# Designing a minibinder against a fungal glutaredoxin domain-containing protein

Target sequence: MGSSLSTLTPQETTELRNLIDKQIQTNKIMIYSKTHCPYCHRAKSELDKLKLNYSVIELDRDDHGSSIQALLAEKTGQKTVPNIFINRAHVGGCDDLLEKIRTGEVYKLLSAS

Starting binder sequence: DEEFEEYLMRRELREYARPARENPEGRALLRRMERARGREFYRLMYELMDLMYEIAPEFLRQR

Modelled complex:
Amino acid sequence: MGSSLSTLTPQETTELRNLIDKQIQTNKIMIYSKTHCPYCHRAKSELDKLKLNYSVIELDRDDHGSSIQALLAEKTGQKTVPNIFINRAHVGGCDDLLEKIRTGEVYKLLSAS
Amino acid sequence: DEEFEEYLMRRELREYARPARENPEGRALLRRMERARGREFYRLMYELMDLMYEIAPEFLRQR
Repeated sequence: MGSSLSTLTPQETTELRNLIDKQIQTNKIMIYSKTHCPYCHRAKSELDKLKLNYSVIELDRDDHGSSIQALLAEKTGQKTVPNIFINRAHVGGCDDLLEKIRTGEVYKLLSAS
Repeated sequence: DEEFEEYLMRRELREYARPARENPEGRALLRRMERARGREFYRLMYELMDLMYEIAPEFLRQR
């Protein structure tokens, strides 16, 4: 758990968890990102090349970005960006996405419902 | 501003590509990137990241 959760009340923290769950549930591809992260840039570029639509939350531009990152670590064990979800499944980071693209598994994830 | 965004990206690369500075091919790529701009800069950045996956996969998983 990251230290940045210390500024939120328990209720605010619960509401933020629910928001994260909703973002992951309602967006086929969800990326938690930072705007100047090279691996975030690479992940987005590779999805753009495949003409896949994705949603992004830029943690460095979100008032609750560090709290979101800590809650993502609680949820997935991953502290880093990019933090990528496809059809609610946790894919991981840039290297995990690139591997799934290389093997074609990304299309299996996209077709899962 | 494109030049400012590239500046910020270069700053972030110091941490994300740290093992490449210990590799002759990585150092050569970094030197070429110093003069590159726009599309060429990002193309070289992706080449550097490909090298990183080859030489330091464990470092990338810890990020």

The target is a fungal glutaredoxin domain-containing protein. Its site centres on H36, C37 and the helix that follows, which presents P38, Y39, H41, R42 and S45. Alongside lie a loop with Q78 and T80, and a stretch from G92 to L98 containing the acidic D95 and D96. The 63-residue binder meets this surface with helix 1, helix 3 and its C-terminal tail.

Nothing here is measured: all structures and binding outcomes are computed. Each variant is made from the best design so far, called the reference, and compared with it.

## Variant 1: L13F

Problem: L13, in binder helix 1, rests against target P38. What happens when it becomes phenylalanine?

Solution: The variant is predicted to bind better and becomes the reference. F13 still touches P38, and its aromatic face probably suits the proline ring better than a branched chain does. The gain comes even though binder Y16 loses contact with target C37, and binder Y53 its hydrogen bond to the target's D95 backbone.

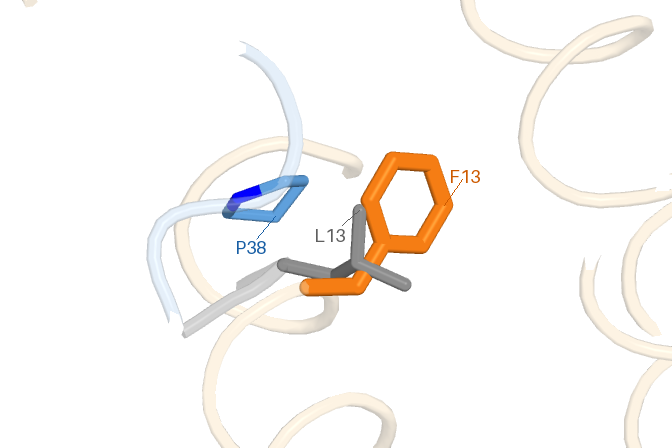
L13F beside target P38, with the old side chain gray, the new one orange and the target blue. In every panel, a dashed line is a polar contact in that particular model; a bond that most other predictions lack is treated as absent in the text.

## Variant 2: Y46V and Q62Y

Problem: Binder Y46, in helix 3, hydrogen-bonds to target H41 and S45 and lies against R42 and S45. Q62, in the tail, has no lasting partner. How do Y46V and Q62Y fare together?

Solution: The modelled interaction gets stronger, and both changes are carried forward. V46 touches only target R42, but Y62 settles against target Q78 and G92, with backbone hydrogen bonds to T80 and D95. Binder R61 gains a salt bridge to target D96, while binder R63 meets target Y39 and forms a backbone-to-backbone hydrogen bond with C94. A better anchored tail may outweigh the losses at position 46, though the changes are not separated here.

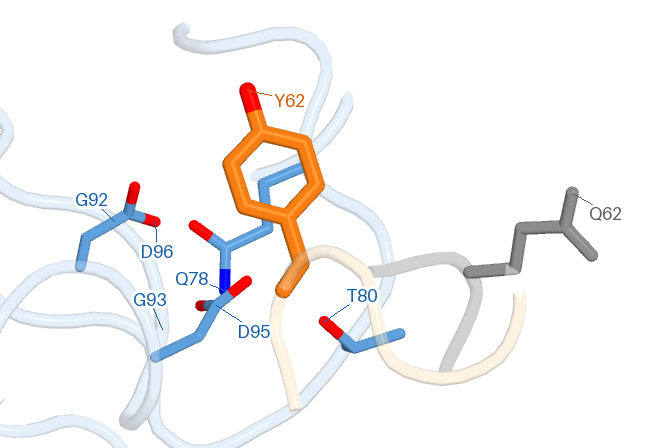
Q62Y near target Q78, T80, G92 and D95, with the old binder laid onto the new pose.

## Variant 3: E5S and V46Y

Problem: Binder E5, in helix 1, touches and hydrogen-bonds to target H36, while binder V46 contacts target R42. What do E5S and V46Y do?

Solution: This pair comes out far ahead in the prediction and gives the new reference. S5 only grazes target H36, and binder E12 loses contact with that histidine. The restored Y46 hydrogen-bonds to the side chain and backbone of target H41, makes a backbone hydrogen bond with R42, and lies along R42 and S45. Tyrosine's reach and hydroxyl plausibly help, but the serine may contribute too.

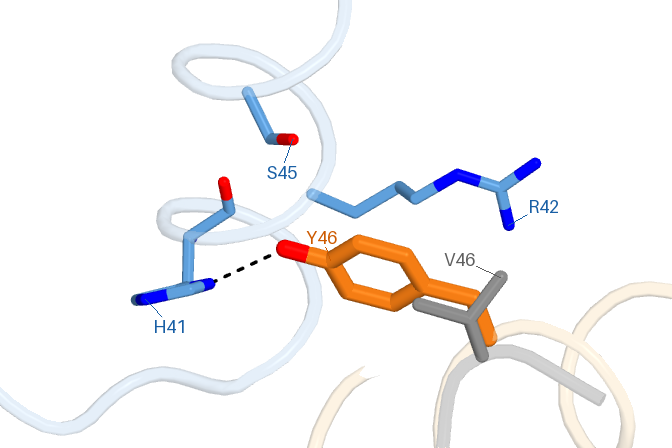
V46Y with target H41, R42 and S45.

## Variant 4: Y62S

Problem: Binder Y62 leans on target Q78 and G92 and has backbone hydrogen bonds with T80 and D95. What is the effect of serine here?

Solution: The predicted effect is strongly negative, so the reference stays. S62 finds no stable partner, and binder R63 loses target Y39 and C94, although binder L60 now touches Y39. This single change suggests that the tyrosine ring holds the neighbouring tail in place.

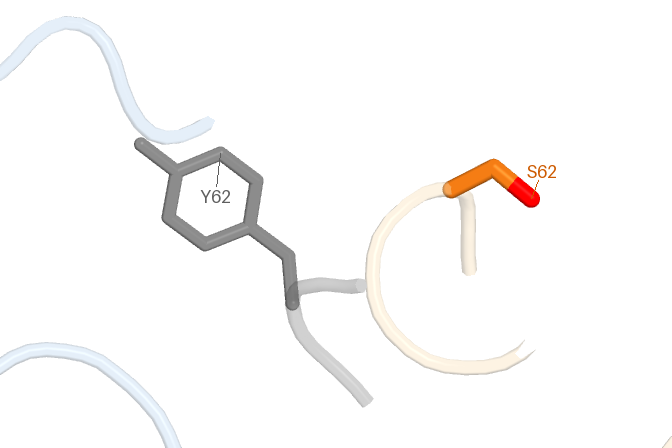
Y62S, with the old binder laid onto the new pose.

## Variant 5: S5E and Y42A

Problem: Binder S5 brushes target H36, and binder Y42, in helix 3, sits against target H41. What follows from S5E with Y42A?

Solution: The variant is predicted to bind far worse and is dropped. It has no reliable placement on the target, so its contacts are unknown. Alanine probably cannot cover H41 as a ring does, but the return of glutamate may also cost something.

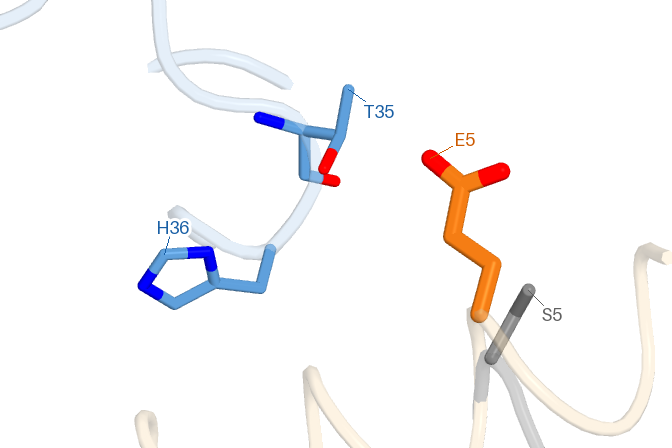
S5E near target T35 and H36.

## Variant 6: Y46Q and R61N

Problem: Binder Y46 engages target H41, R42 and S45, while R61 in the tail forms salt bridges with target D95 and D96. How do Y46Q and R61N compare?

Solution: Together they are predicted to be very damaging, and neither is kept. The binding geometry is uncertain. Asparagine lacks the charge that complements the aspartates, and glutamine lacks tyrosine's broad face, so either could be responsible.

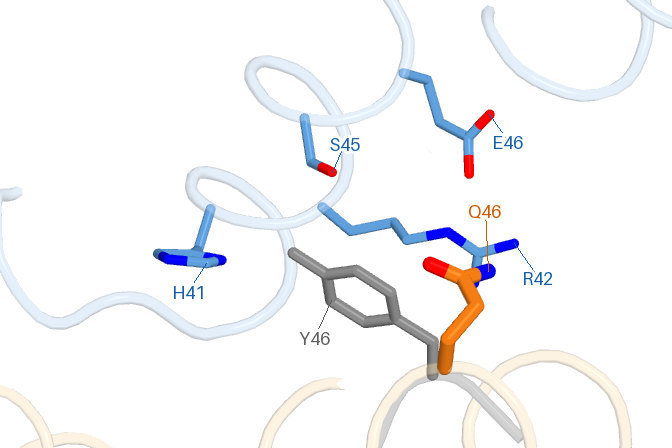
Y46Q laid onto the earlier design's pose, near target H41, R42, S45 and E46.

## Variant 7: E12D and D50Y

Problem: Binder E12, in helix 1, touches target P38, and binder D50, in helix 3, forms a salt bridge with target R42. What happens with E12D and D50Y?

Solution: The modelled interaction gets much weaker, and the reference stands. No dependable arrangement emerges. Tyrosine cannot supply the negative charge facing R42, and the shorter aspartate may fall short of P38, but their shares of the loss are unknown.

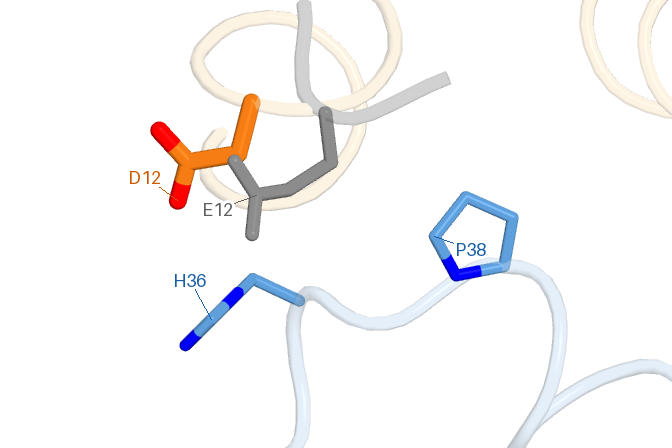
E12D beside target H36 and P38.

## Variant 8: M9D and Y62E

Problem: M9, in binder helix 1, lies among target H36, P38 and H41, and binder Y62 rests on target Q78 and G92. What if both become acidic, as M9D and Y62E?

Solution: The variant falls far behind in the prediction and is set aside. Its position on the target is unresolved. Aspartate probably fills methionine's niche poorly, while glutamate would trade a ring for a negative charge near target D95 and D96.

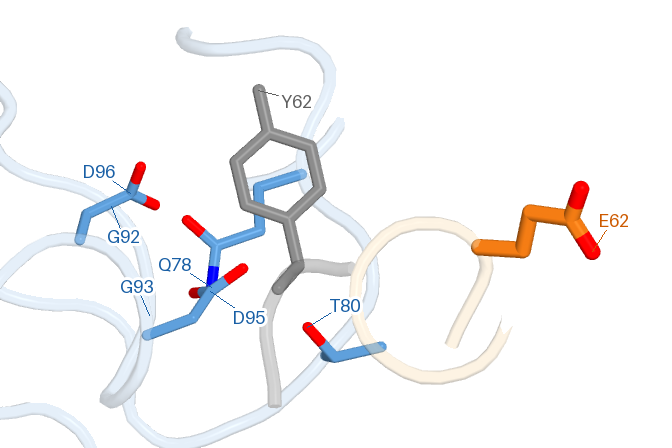
Y62E laid onto the earlier design's pose, near target Q78, G92, D95 and D96.

## Variant 9: Y46R and Y62E

Problem: Binder Y46 spans target H41, R42 and S45, and binder Y62 contacts target Q78, T80, G92 and D95. How do the charged replacements Y46R and Y62E fare?

Solution: Predicted binding is far worse, so both tyrosines stay. The complex is too uncertain to read contacts from. Each new charge would sit near a like one, arginine by target R42 and glutamate by the target's aspartates, so repulsion at either place is plausible.

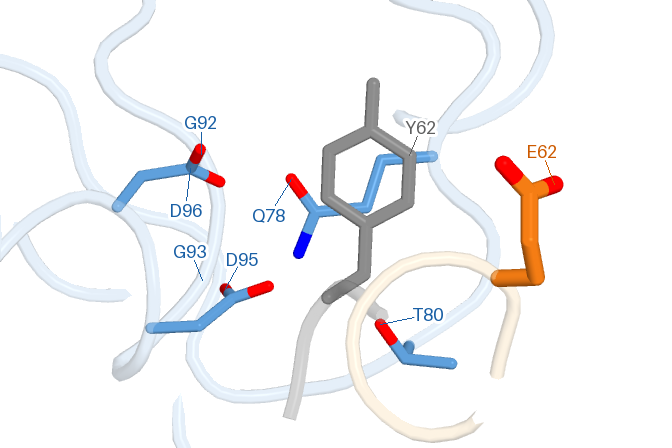
Y62E on the earlier design's pose, with target Q78, T80, G92, G93, D95 and D96.

## Variant 10: L8R and Y42V

Problem: Binder L8, in helix 1, contacts target H36, and binder Y42 contacts target H41. What do L8R and Y42V do against these histidines?

Solution: Their predicted effect is sharply negative, and they are discarded. With no trustworthy pose, the cause is open. Arginine puts a charge where a nonpolar side chain meets H36, and valine is both smaller than tyrosine and less suited to a helix.

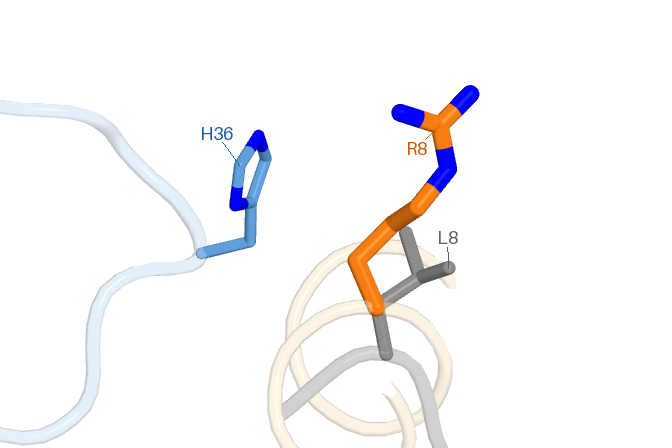
L8R next to target H36.

## Variant 11: F13Q and Y42F

Problem: Binder F13 lies against target P38, and binder Y42 against target H41. What results from F13Q with Y42F?

Solution: The modelled interaction weakens greatly, leaving the reference unchanged. The binder's placement is unclear. Y42F removes only a hydroxyl, whereas F13Q swaps a nonpolar ring for an amide. The latter seems the likelier cause, though this pair cannot establish that.

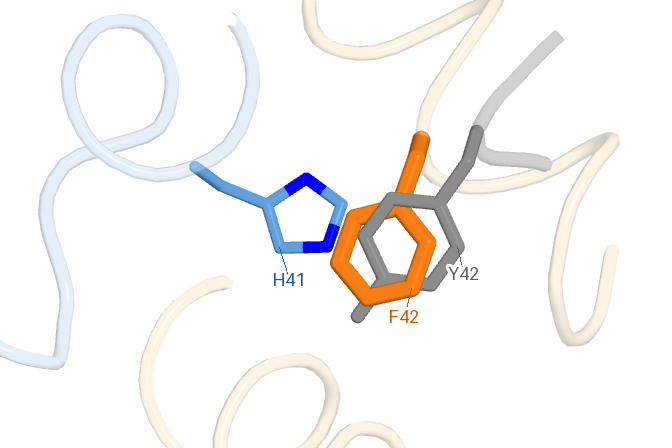
Y42F next to target H41.

## Variant 12: F13R

Problem: Binder F13 has target P38 as its partner. What happens when F13R is the only change?

Solution: Arginine is predicted to be highly damaging and is not adopted. No convincing complex is found, but this loss belongs to position 13 alone. Proline offers a charged group nothing to pair with, so it probably needs a nonpolar neighbour.

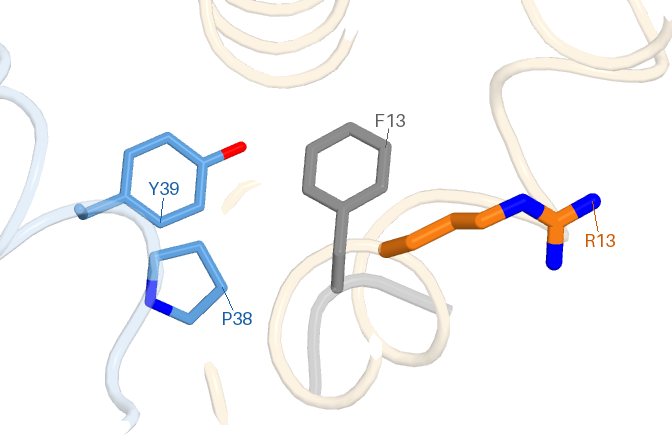
F13R laid onto the earlier design's pose, beside target P38 and Y39.

## Variant 13: L8Y and F13P

Problem: In binder helix 1, L8 touches target H36 and F13 touches target P38. How does the design respond to L8Y and F13P?

Solution: It comes out far behind in the prediction, and the reference is retained. New contacts cannot be assigned. Proline lacks the backbone hydrogen that helical bonding requires and may distort helix 1, which would mask any effect of the tyrosine.

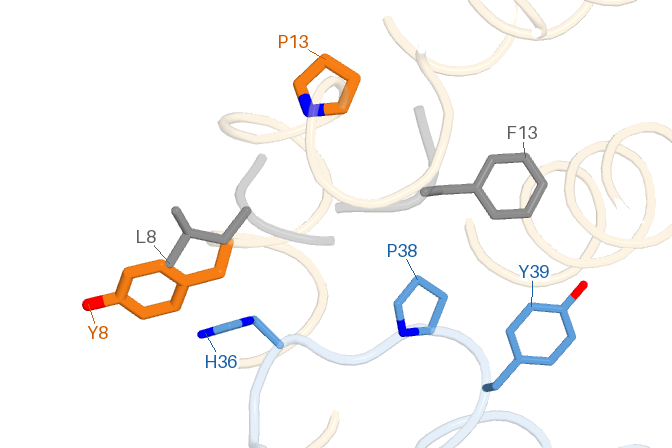
L8Y and F13P with target H36, P38 and Y39.

## Variant 14: E12R and D50E

Problem: Binder E12 meets target P38, and binder D50 pairs with target R42. What comes of reversing one charge with E12R and lengthening the other side chain with D50E?

Solution: The variant is predicted to bind much worse, and neither change survives. Its docking is uncertain. Arginine may fit poorly beside P38, or the longer glutamate may misalign the salt bridge despite keeping its charge.

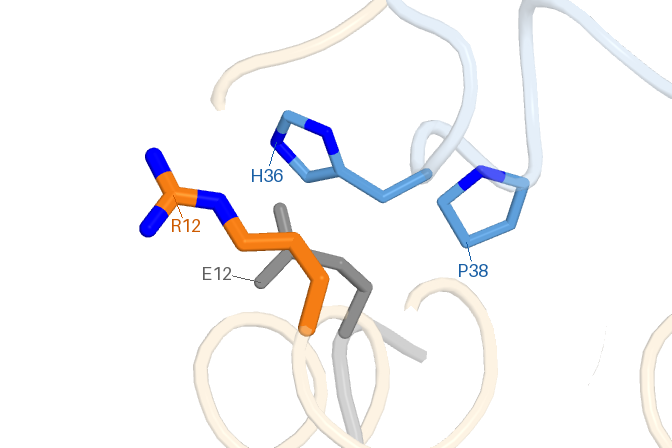
E12R near target H36 and P38.

## Variant 15: Y53H

Problem: Y53, in binder helix 3, nestles against target Y39, D95 and L98 and hydrogen-bonds to the D95 backbone. What does histidine do in its place?

Solution: The modelled interaction becomes far weaker, so tyrosine stays. H53 still touches Y39 and D95 but loses L98 and the hydrogen bond. Binder R61 also loses its salt bridges to target D95 and D96. The smaller ring apparently cannot span this patch, which may unsettle the tail.

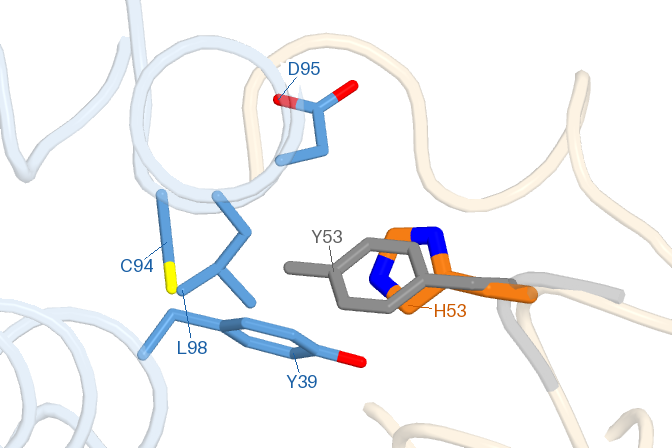
Y53H among target Y39, C94, D95 and L98.

## Variant 16: F13V and R61V

Problem: Binder F13 covers target P38, and binder R61 pairs with target D95 and D96. What happens when both become valine?

Solution: The predicted effect is heavily negative, and the reference holds. V13 hardly reaches P38, and V61 touches target T80 in place of the salt bridges. Binder E12 shifts from target P38 to H36, while binder Y53 and Y62 lose target L98 and Q78, respectively. Binder Y16 gains a hydrogen bond to target Y39, and binder M45 a contact with target H41. These gains seem too small to offset the lost packing and charge pairing.

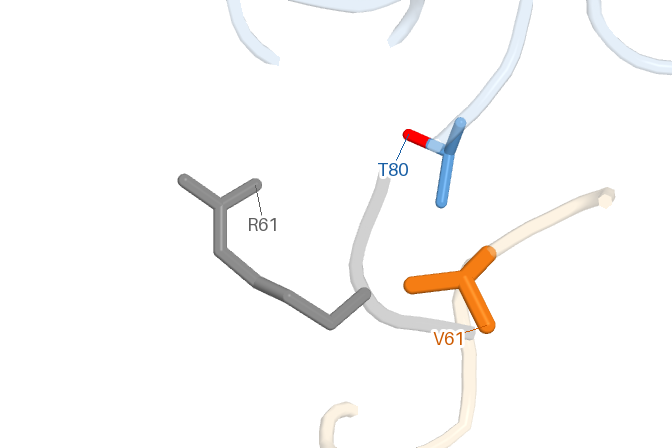
R61V near target T80, with the old binder laid onto the new pose.

## The resulting design

The best design is variant 3, which carries E5S, L13F and Q62Y relative to the start. It is predicted to bind far better than the starting binder, with a confidently modelled interface.

Final binder sequence: DEEFSEYLMRREFREYARPARENPEGRALLRRMERARGREFYRLMYELMDLMYEIAPEFLRYR

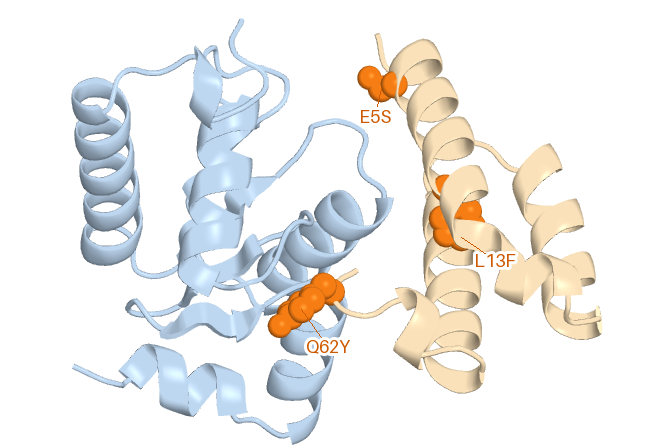
The whole final complex, with the target pale blue, the binder pale orange and side chains that differ from the start as orange spheres.

## What does this target want from a binder?

The predictions favor large aromatic side chains at three binder positions, each supported by a single-change comparison: F13 on target P38, Y53 across target Y39, D95 and L98, and Y62 against target Q78 and G92. Binder M9, Y16, M45 and M49 complete the largely nonpolar cover over target P38 and Y39.

Paired changes give less direct support for keeping binder L8 and Y42 against the target's histidines, E12 beside target P38, and Y46 hydrogen-bonded to target H41. They also favor complementary charges, with binder D50 facing target R42 and binder R61 facing target D95 and D96. Binder S5 makes little contact, and its own value is unresolved.

The predictions argue against arginine at binder position 13, and probably against small, polar or helix-breaking residues there. They likewise disfavor shrinking Y53 or Y62 and, more tentatively, placing like charges beside the target's R42 or its aspartate pair.